Mutating a minibinder against a HicB-like antitoxin domain

The starting design was a 64-residue minibinder that laid a helix and a β-sheet against its target, a HicB-like antitoxin domain protein. All structures and binding effects were computed, and none was measured.

Target: MRYVYPCNIEGNETDGDGFTAIFPDVNGAITGGFTFKEALINAEDCLVVALSACVDCYEELPTPSPYQKGQELLTVQPVIAAQLDLYTAMREQNIGLPQLAQRLGISEDAAAPLLSLDYRTPIGQVIEAMYAVGCAPAVTEQVA

Starting design: MLDVRALIEELKKLEAEEEIEIEFEDYLVTVRPIRNSRGNDVYSAQVFPKGSSAPPVARIGVRR

Here is the predicted structure of the unmutated complex.
């Protein structure tokens, strides 16, 4: 849906070398597994980990390239998509965590999980923060 | 050159409950145990060249 990235998964099980998964659009995002399924499972988590690094550094999210035959297409869970939407809206307005916390009437420590992709933040809290920065959540995020 | 698959196998053997740093080949690897949005346990690893403040050369996710 949104935040969909192509992933190159290459290798084979018969050689014993396993599989390597690389996201061509996401700098440094690499993982793998002994089997194709393990590599794919790890790639899903790797995508979130790598995008989290962009958010932590206040960097622009990478733009996905068009699909090419043989690639896997990976995406993120709805709560992660909502967090990335929130982050994008904050970057567009040039506001950081202190300003977000101020708009919500909470401390920066209480607001930090809203931008942490490796923390289990309830999606309702993320949606509330999106409204505070004038960002409308997608329909799938509201019903998930 | 980083042997990503060998590193993944080393990461799968860890029993870390807090952030740790390990050495692997000529790299330093910071490993943070996290729980992803699906509720699965994951190691979030960043791989740094030794003796450098350069950005990590790899960002690896491993399902525990």
């Amino acid at each position: 849906m949104r935040y969909v990235y192509p992933c190159n998964i290459e290798g084979n099980e018969t050689d014993g070398d396993g599989f390597t998964a690389i996201f061509p659009d996401v700098n440094g995002a690499i993982t793998g597994g002994f089997t194709f399924k393990e590599a794919l499972i790890n790639a899903e988590d790797c995508l979130v980990v790598a995008l989290s690094a962009c958010v932590d550094c206040y960097e622009e999210l990478p733009t996905p390239s068009p699909y090419q035959k043989g690639q896997e297409l990976l995406t993120v869970q709805p709560v992660i998509a909502a967090q990335l939407d929130l982050y994008t809206a904050m970057r567009e307005q040039n506001i950081g965590l202190p300003q977000l916390a101020q708009r919500l009437g909470i401390s920066e420590d209480a607001a930090a999980p809203l931008l942490s992709l490796d923390y289990r933040t309830p999606i309702g809290q993320v949606i509330e923060a999106m409204y505070a920065v004038g960002c409308a959540p997608a329909v799938t995020e509201q019903v998930a | 050159m980083l042997d990503v698959r060998a590193l993944i196998e080393e990461l799968k053997k860890l029993e870390a409950e807090e952030e740790i740093e390990i050495e692997f080949e000529d790299y330093l690897v910071t490993v943070r145990p996290i729980r992803n949005s699906r509720g699965n346990d994951v190691y979030s690893a960043q791989v740094f060249p030794k003796g450098s403040s350069a950005p990590p050369v790899a960002r690896i996710g491993v399902r525990r």

The binder's first helix lay over target Asp17, Gly18 and the strand from Ile30 to Gly32, with binder Lys12 forming a salt bridge to target Glu38. Its fourth strand hydrogen-bonded along target Gly28 to Thr31, and its sheet faced the target helix bearing Asp45 and Val49. A binder loop reached target Gln77 and Ile80. Each design was compared with the template, meaning the best design up to that point, and all mutations were in the binder.

Design 1. Val4Ala shortened a first-helix residue that had rested on target Ile30 and Thr31. The result was a poorer predicted binder. Alanine reached only Ile30, so the branched valine probably gave useful nonpolar cover to this strand.

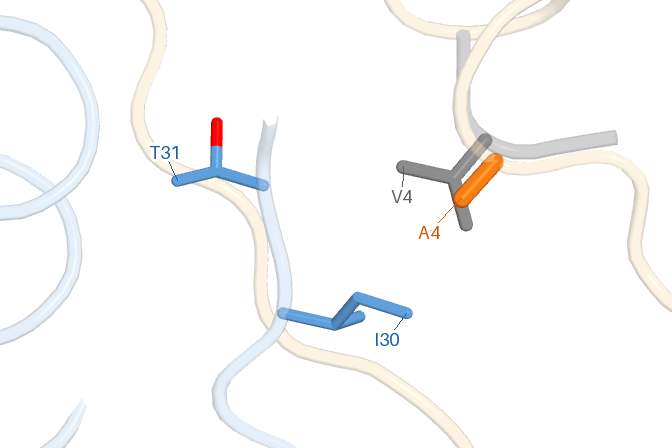
Val4Ala beside target Ile30 and Thr31, with the old side chain gray, the new one orange and target residues blue. Only one of the repeated predictions is pictured each time, with dashes for its possible hydrogen bonds; only those that persist from model to model count as bonds in the text.

Design 2. Ile60Met replaced a fourth-strand residue that also lay against target Ile30 and Thr31. This made a far better predicted binder, which became the template. Methionine kept only the Ile30 contact, so the contacts did not explain the gain. Its flexible, unbranched chain may have fitted between the two proteins with less strain.

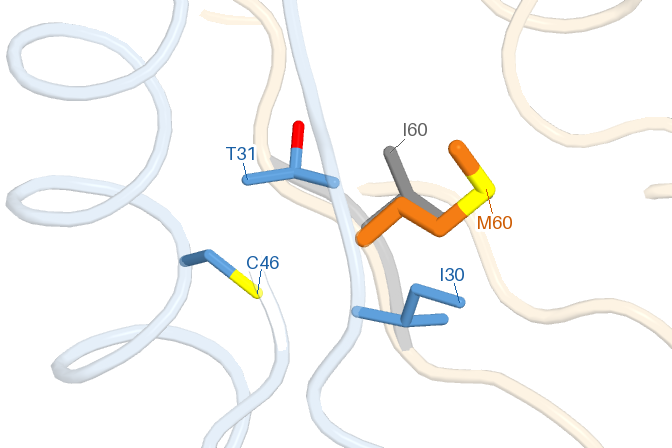
Ile60Met with target Ile30, Thr31 and Cys46.

Design 3. Ser37Arg, in the loop, was combined with Ser44Ala, in the third strand. The serines had touched target Ile80 and Val49, respectively. The design was about as good a predicted binder as the template, which stayed. Arg37 lay along target Val79, Ile80, Tyr119 and Arg120 and hydrogen-bonded to the backbone of Tyr119 and Thr121, while Ala44 still met Val49. The added contacts brought no net benefit, perhaps because ordering a long side chain has a cost.

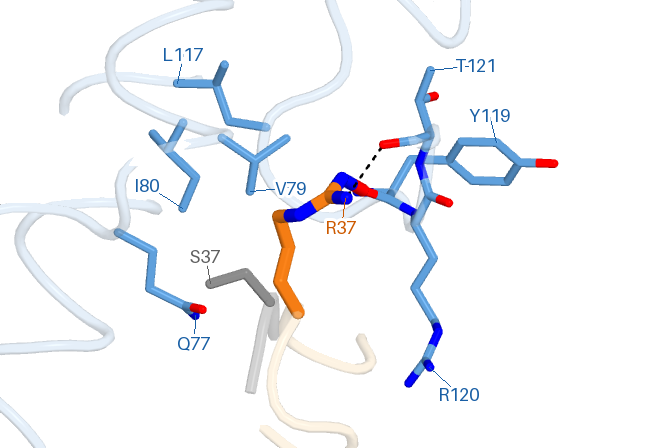
Ser37Arg with target Gln77, Val79, Ile80, Leu117 and Tyr119 to Thr121.

Design 4. Arg38Tyr altered the loop residue that formed a salt bridge with target Glu44 and leaned on Gln77. A poorer predicted binder resulted. Tyrosine still touched Gln77, and binder Ser37 gained a hydrogen bond to it, but the salt bridge was gone. The positive charge seemed to be worth more than an aromatic ring here.

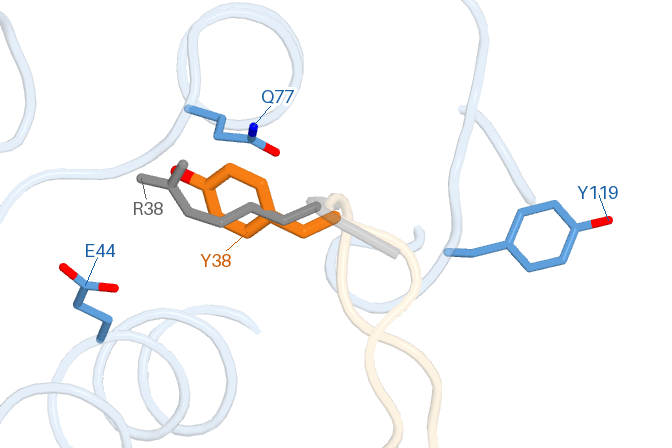
Arg38Tyr with target Glu44, Gln77 and Tyr119.

Design 5. Ser37Trp enlarged the loop residue beside target Ile80, and Gly61Ser added a side chain where the fourth strand's backbone hydrogen-bonded to target Thr31. Together they gave a much poorer predicted binder, with no reliable bound arrangement. The bulky indole or a crowded serine hydroxyl could have been responsible.

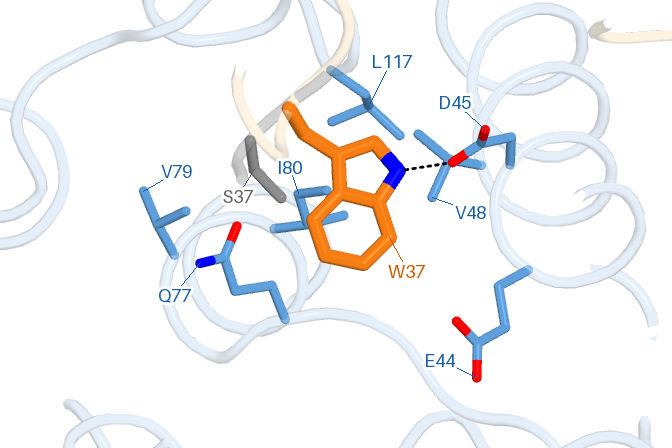
Ser37Trp with target Glu44, Asp45, Val48, Gln77, Val79, Ile80 and Leu117.

Design 6. Ser37Pro changed only the loop serine next to target Ile80. This design was a poorer predicted binder than the template. Proline touched target Val79 as well as Ile80, so lost packing was not the cause. Its ring, which restricts the backbone and removes an amide hydrogen, may have suited the loop badly.

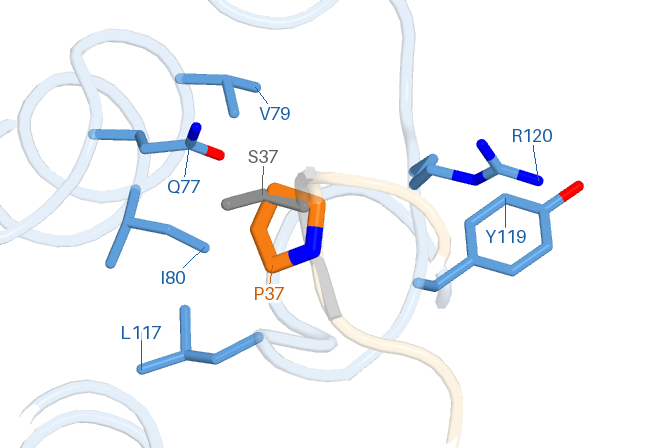
Ser37Pro with target Gln77, Val79, Ile80, Leu117, Tyr119 and Arg120.

Design 7. Ser37Thr, again beside target Ile80, was paired with Ala58Met, at a fourth-strand position that had only grazed target Gly28 and Ile30. The pair produced a far poorer predicted binder. Thr37 reached target Val79 and Ile80, and binder Arg5 and Glu9 picked up target Thr20 and Phe34. Met58 settled on Ile30 while binder Met60 lost it, suggesting that the methionines competed for space, although threonine may have contributed.

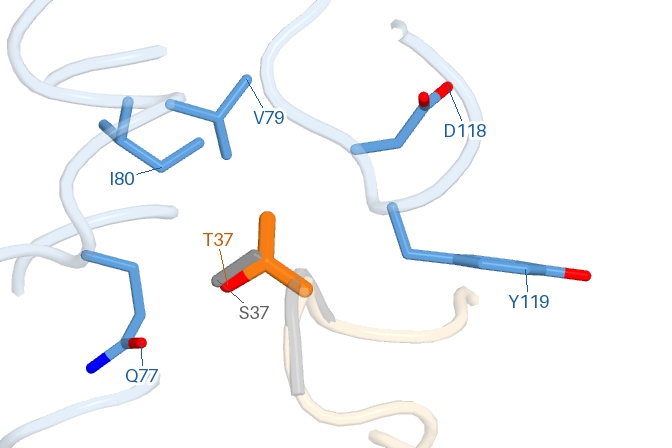
Ser37Thr with target Gln77, Val79, Ile80, Asp118 and Tyr119.

Design 8. Ala58Ser and Arg59Gln changed neighbors in the fourth strand. Ala58 had brushed target Gly28 and Ile30, while Arg59 had paired with their backbones and rested on Ala50 and Ala53. The outcome was a much poorer predicted binder. Ser58 remained peripheral, and Gln59 kept Gly28 and Ala50 but lost Ile30 and Ala53. Binder Met60 also left Ile30, so the strand had probably loosened, an effect that a new contact between binder Arg38 and target Glu44 did not offset.

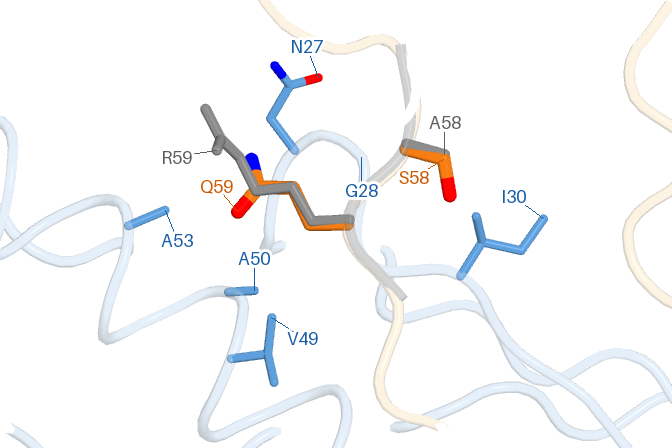
Arg59Gln and Ala58Ser with target Asn27, Gly28, Ile30, Val49, Ala50 and Ala53.

Design 9. Ile8Val trimmed a helix residue lying on target Thr31 and Gly32, and Ser37Ala removed the hydroxyl beside target Ile80. This was a better predicted binder, and both mutations entered the template. Val8 touched only Gly32, while Ala37 met target Gln77 as well as Ile80. Smaller side chains may have allowed a closer approach, but neither mutation was tested alone.

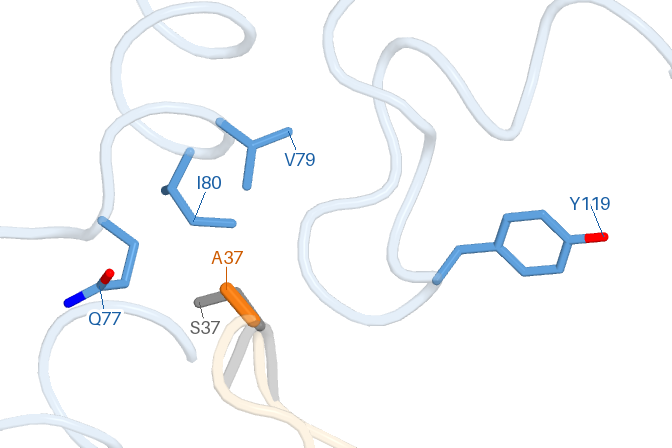
Ser37Ala with target Gln77, Val79, Ile80 and Tyr119.

Design 10. Arg59Phe and Arg63Val both fell in the fourth strand. Arg59 had paired with target Gly28 and Ile30 and touched Ala50 and Ala53. Arg63 had touched target Ile41, bonded through its backbone to Asn42 and formed a salt bridge with Asp45. The double mutant was a far poorer predicted binder. Phe59 kept the arginine's contacts and added packing on Gly28 and Val49, whereas Val63 held Ile41 and Asn42 but could not pair with Asp45. The missing salt bridge was the likeliest cause.

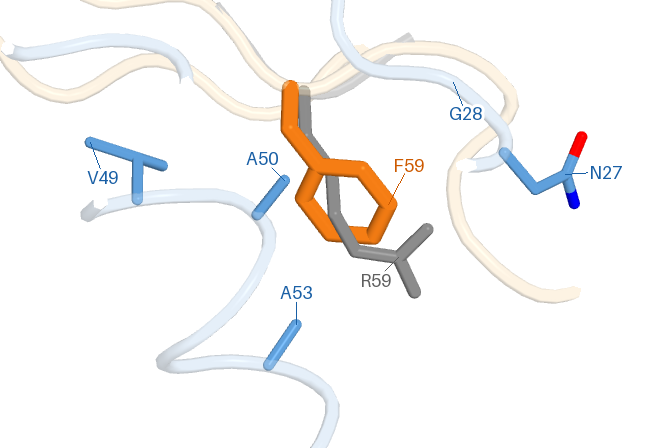
Arg59Phe with target Asn27, Gly28, Val49, Ala50 and Ala53.

Design 11. Arg5Lys replaced a helix residue that hydrogen-bonded to the backbone of target Asp17 and Gly18 and also touched Phe19. Alongside it, Met60Lys changed the residue on target Ile30. They yielded a much poorer predicted binder that could not be placed on the target with confidence. A charge against nonpolar Ile30 was a plausible cause, though not separable from the helix mutation.

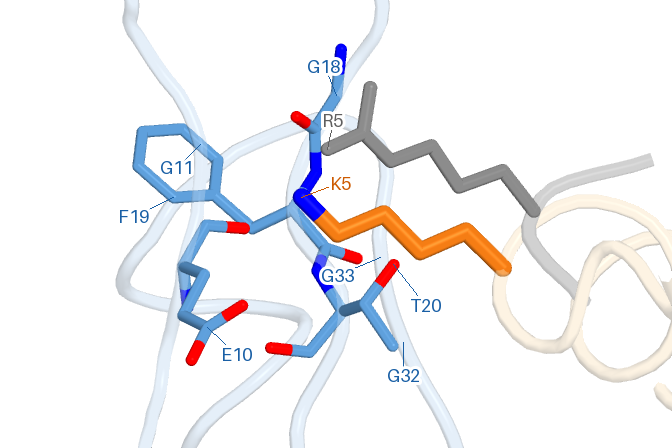
Arg5Lys, with the variant laid onto the template's pose, near target Glu10, Gly11, Gly18 to Thr20, Gly32 and Gly33.

Design 12. Glu9Met removed a negative charge from the helix near target Glu38, and Val62Thr altered a fourth-strand residue in faint contact with target Thr31 and Asn42. The design proved a far poorer predicted binder, without a dependable docking position. The old contacts did not explain this, since removing a repulsion would be expected to help. Threonine may have disturbed the binder's own packing.

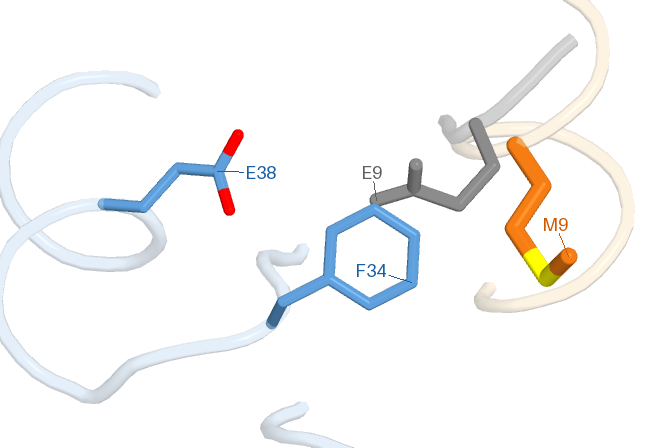
Glu9Met with target Phe34 and Glu38.

Design 13. Gly61Gln was made alone, at the glycine whose backbone bonded to target Thr31. It gave a much poorer predicted binder, and no convincing complex emerged. This position faced the target helix around Asp45 and Cys46, where there was probably too little room for glutamine.

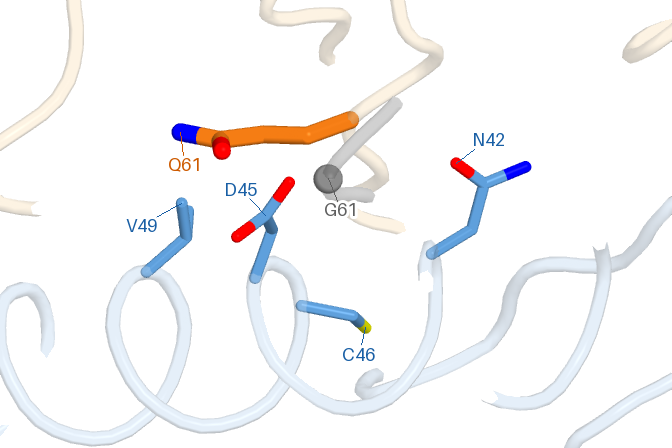
Gly61Gln with target Asn42, Asp45, Cys46 and Val49.

Design 14. Arg5Met replaced the arginine that lay on target Asp17 to Phe19 and bonded to the backbone there, and Gly61Ala added a methyl group at the link to target Thr31. A better predicted binder came of it and took over as the template. Met5 lay on target Gly18, Gly32, Gly33 and Phe34. Binder Glu9 and Lys12 also reached Phe34, and Glu9 no longer sat close to target Glu38. Ala61 kept the Thr31 bond and nestled against target Asp45 and Cys46. Either mutation could have helped, methionine by covering a glycine-rich surface and alanine by filling a small gap.

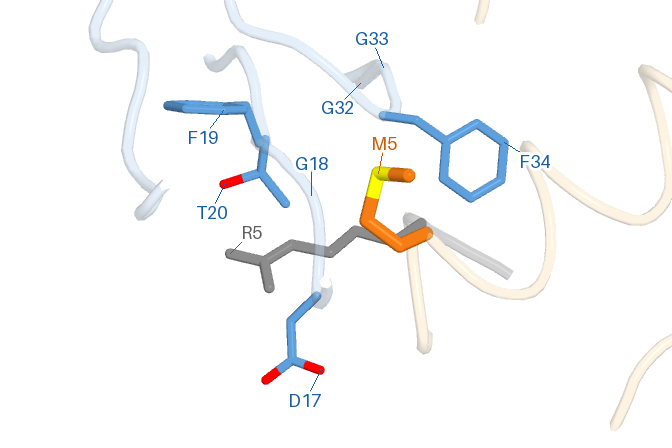
Arg5Met with target Asp17 to Thr20 and Gly32 to Phe34.

Design 15. Lys12Thr removed the helix lysine that touched target Phe34 and formed a salt bridge with Glu38. Arg59Leu changed the residue that paired with target Gly28 and Ile30 and rested on Ala53. The combination was a far poorer predicted binder whose position on the target was uncertain. Losing the salt bridge and putting a β-branched residue in a helix could both have hurt, and leucine's share was unknown.

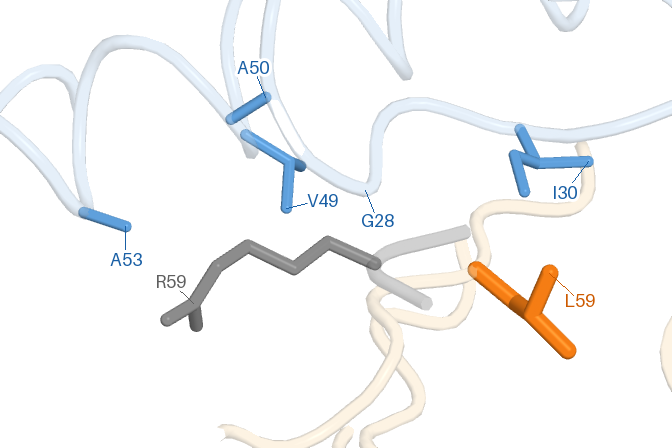
Arg59Leu, with the variant laid onto the template's pose, near target Gly28, Ile30, Val49, Ala50 and Ala53.

Design 16. Ala37Ser and Met60Ile restored two starting residues. Ala37 had touched target Gln77 and Ile80, while Met60 by now only skimmed target Ile30, Thr31, Cys46 and Val49. Reverting them made a much poorer predicted binder. Ser37 hydrogen-bonded to Gln77 and, through backbone, to target Arg120, and Ile60 again pressed on Ile30 and Thr31, though binder Asn36 stopped packing on target Asp45. The result agreed with design 2, where methionine was favored despite making less contact.

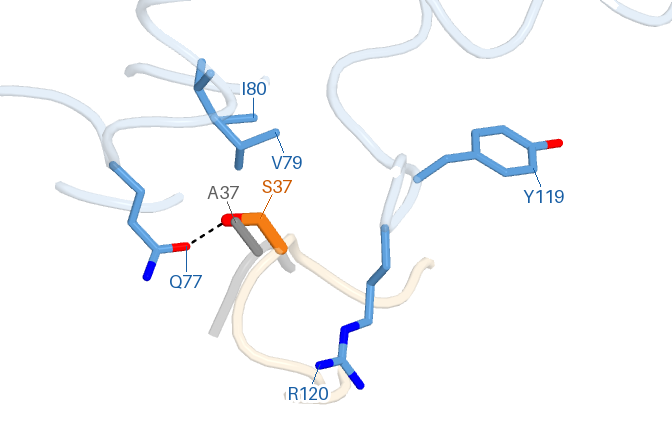
Ala37Ser with target Gln77, Val79, Ile80, Tyr119 and Arg120.

Design 17. Val42Met lengthened a third-strand residue on target Asp45, and Ala61Ser added a hydroxyl to the residue bonded to target Thr31 and touching Asp45 and Cys46. This was a far poorer predicted binder. Both new residues kept those contacts, while binder Ala37 lost target Gln77, so the contacts offered little explanation. Serine at 61 had also appeared in design 5, which suggested, without isolating it, that a hydroxyl suited this tight space poorly.

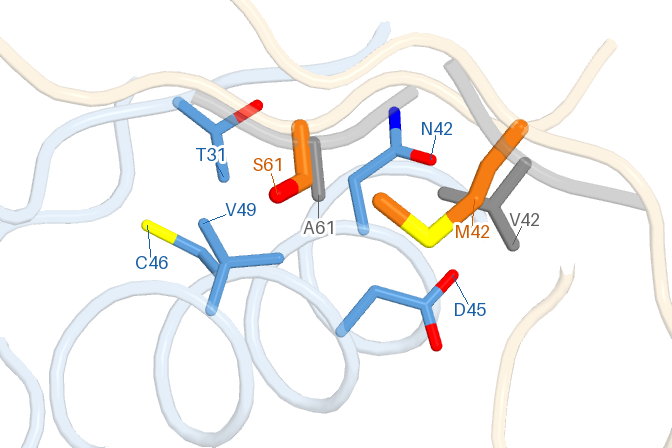
Ala61Ser and Val42Met with target Thr31, Asn42, Asp45, Cys46 and Val49.

Design 18. Thr30Arg changed a second-strand residue with no lasting target contact, and Arg59Phe replaced the arginine at target Gly28, Ile30 and Ala53. The design was neither a better nor a poorer predicted binder, and the template was kept. Arg30 made no lasting contact either. Phe59 preserved the backbone pairing and packed on target Gly28, Ala50 and Ala53. Its apparent tolerance here pointed to Arg63Val as the main liability in design 10.

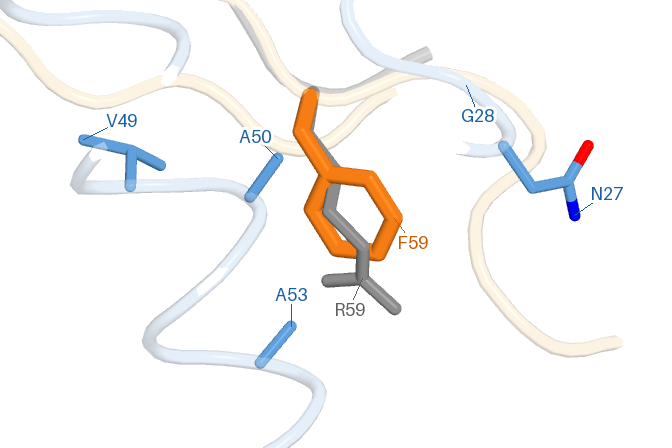
Arg59Phe with target Asn27, Gly28, Val49, Ala50 and Ala53.

The best design overall was design 14, carrying Arg5Met, Ile8Val, Ser37Ala, Ile60Met and Gly61Ala. It was a far better predicted binder than the starting design, and its interface was modelled with confidence.

Best design: MLDVMALVEELKKLEAEEEIEIEFEDYLVTVRPIRNARGNDVYSAQVFPKGSSAPPVARMAVRR

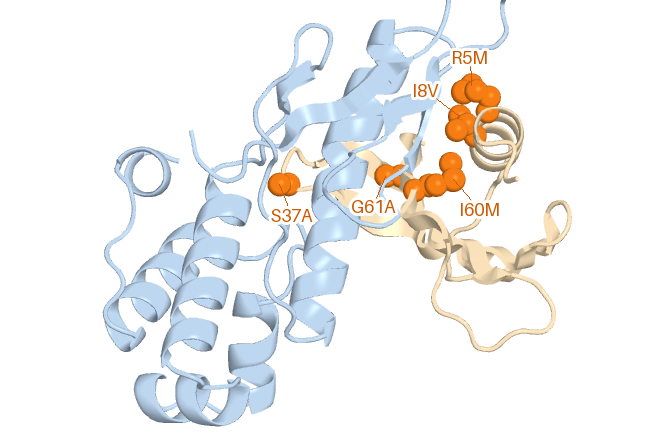
The whole complex, with the target pale blue, the binder pale orange and side chains that differ from the start as orange spheres.

Against this target, the predictions favored a binder strand paired with target Gly28 to Thr31 through the backbone of positions 59 and 61. Position 59 appeared to accept arginine or phenylalanine, and position 60 preferred methionine to isoleucine. Position 61 suited alanine or glycine, with glutamine and probably serine to be avoided. On the binder helix, nonpolar Val4, Met5 and Val8 covered the target strand from Ile30 to Gly33 and the adjoining Phe34, and shrinking Val4 was unfavorable.

The predictions also favored keeping binder Lys12, Arg38 and Arg63 opposite target Glu38, Glu44 and Asp45, though only Arg38 was tested alone. Alanine served at loop position 37, where proline was disfavored and arginine's extra contacts brought no evident gain. Bulk at position 58 and charge at position 60 appeared only in much poorer predicted binders, each alongside another mutation. Overall, the favored designs combined preserved salt bridges with nonpolar side chains sized to the available space.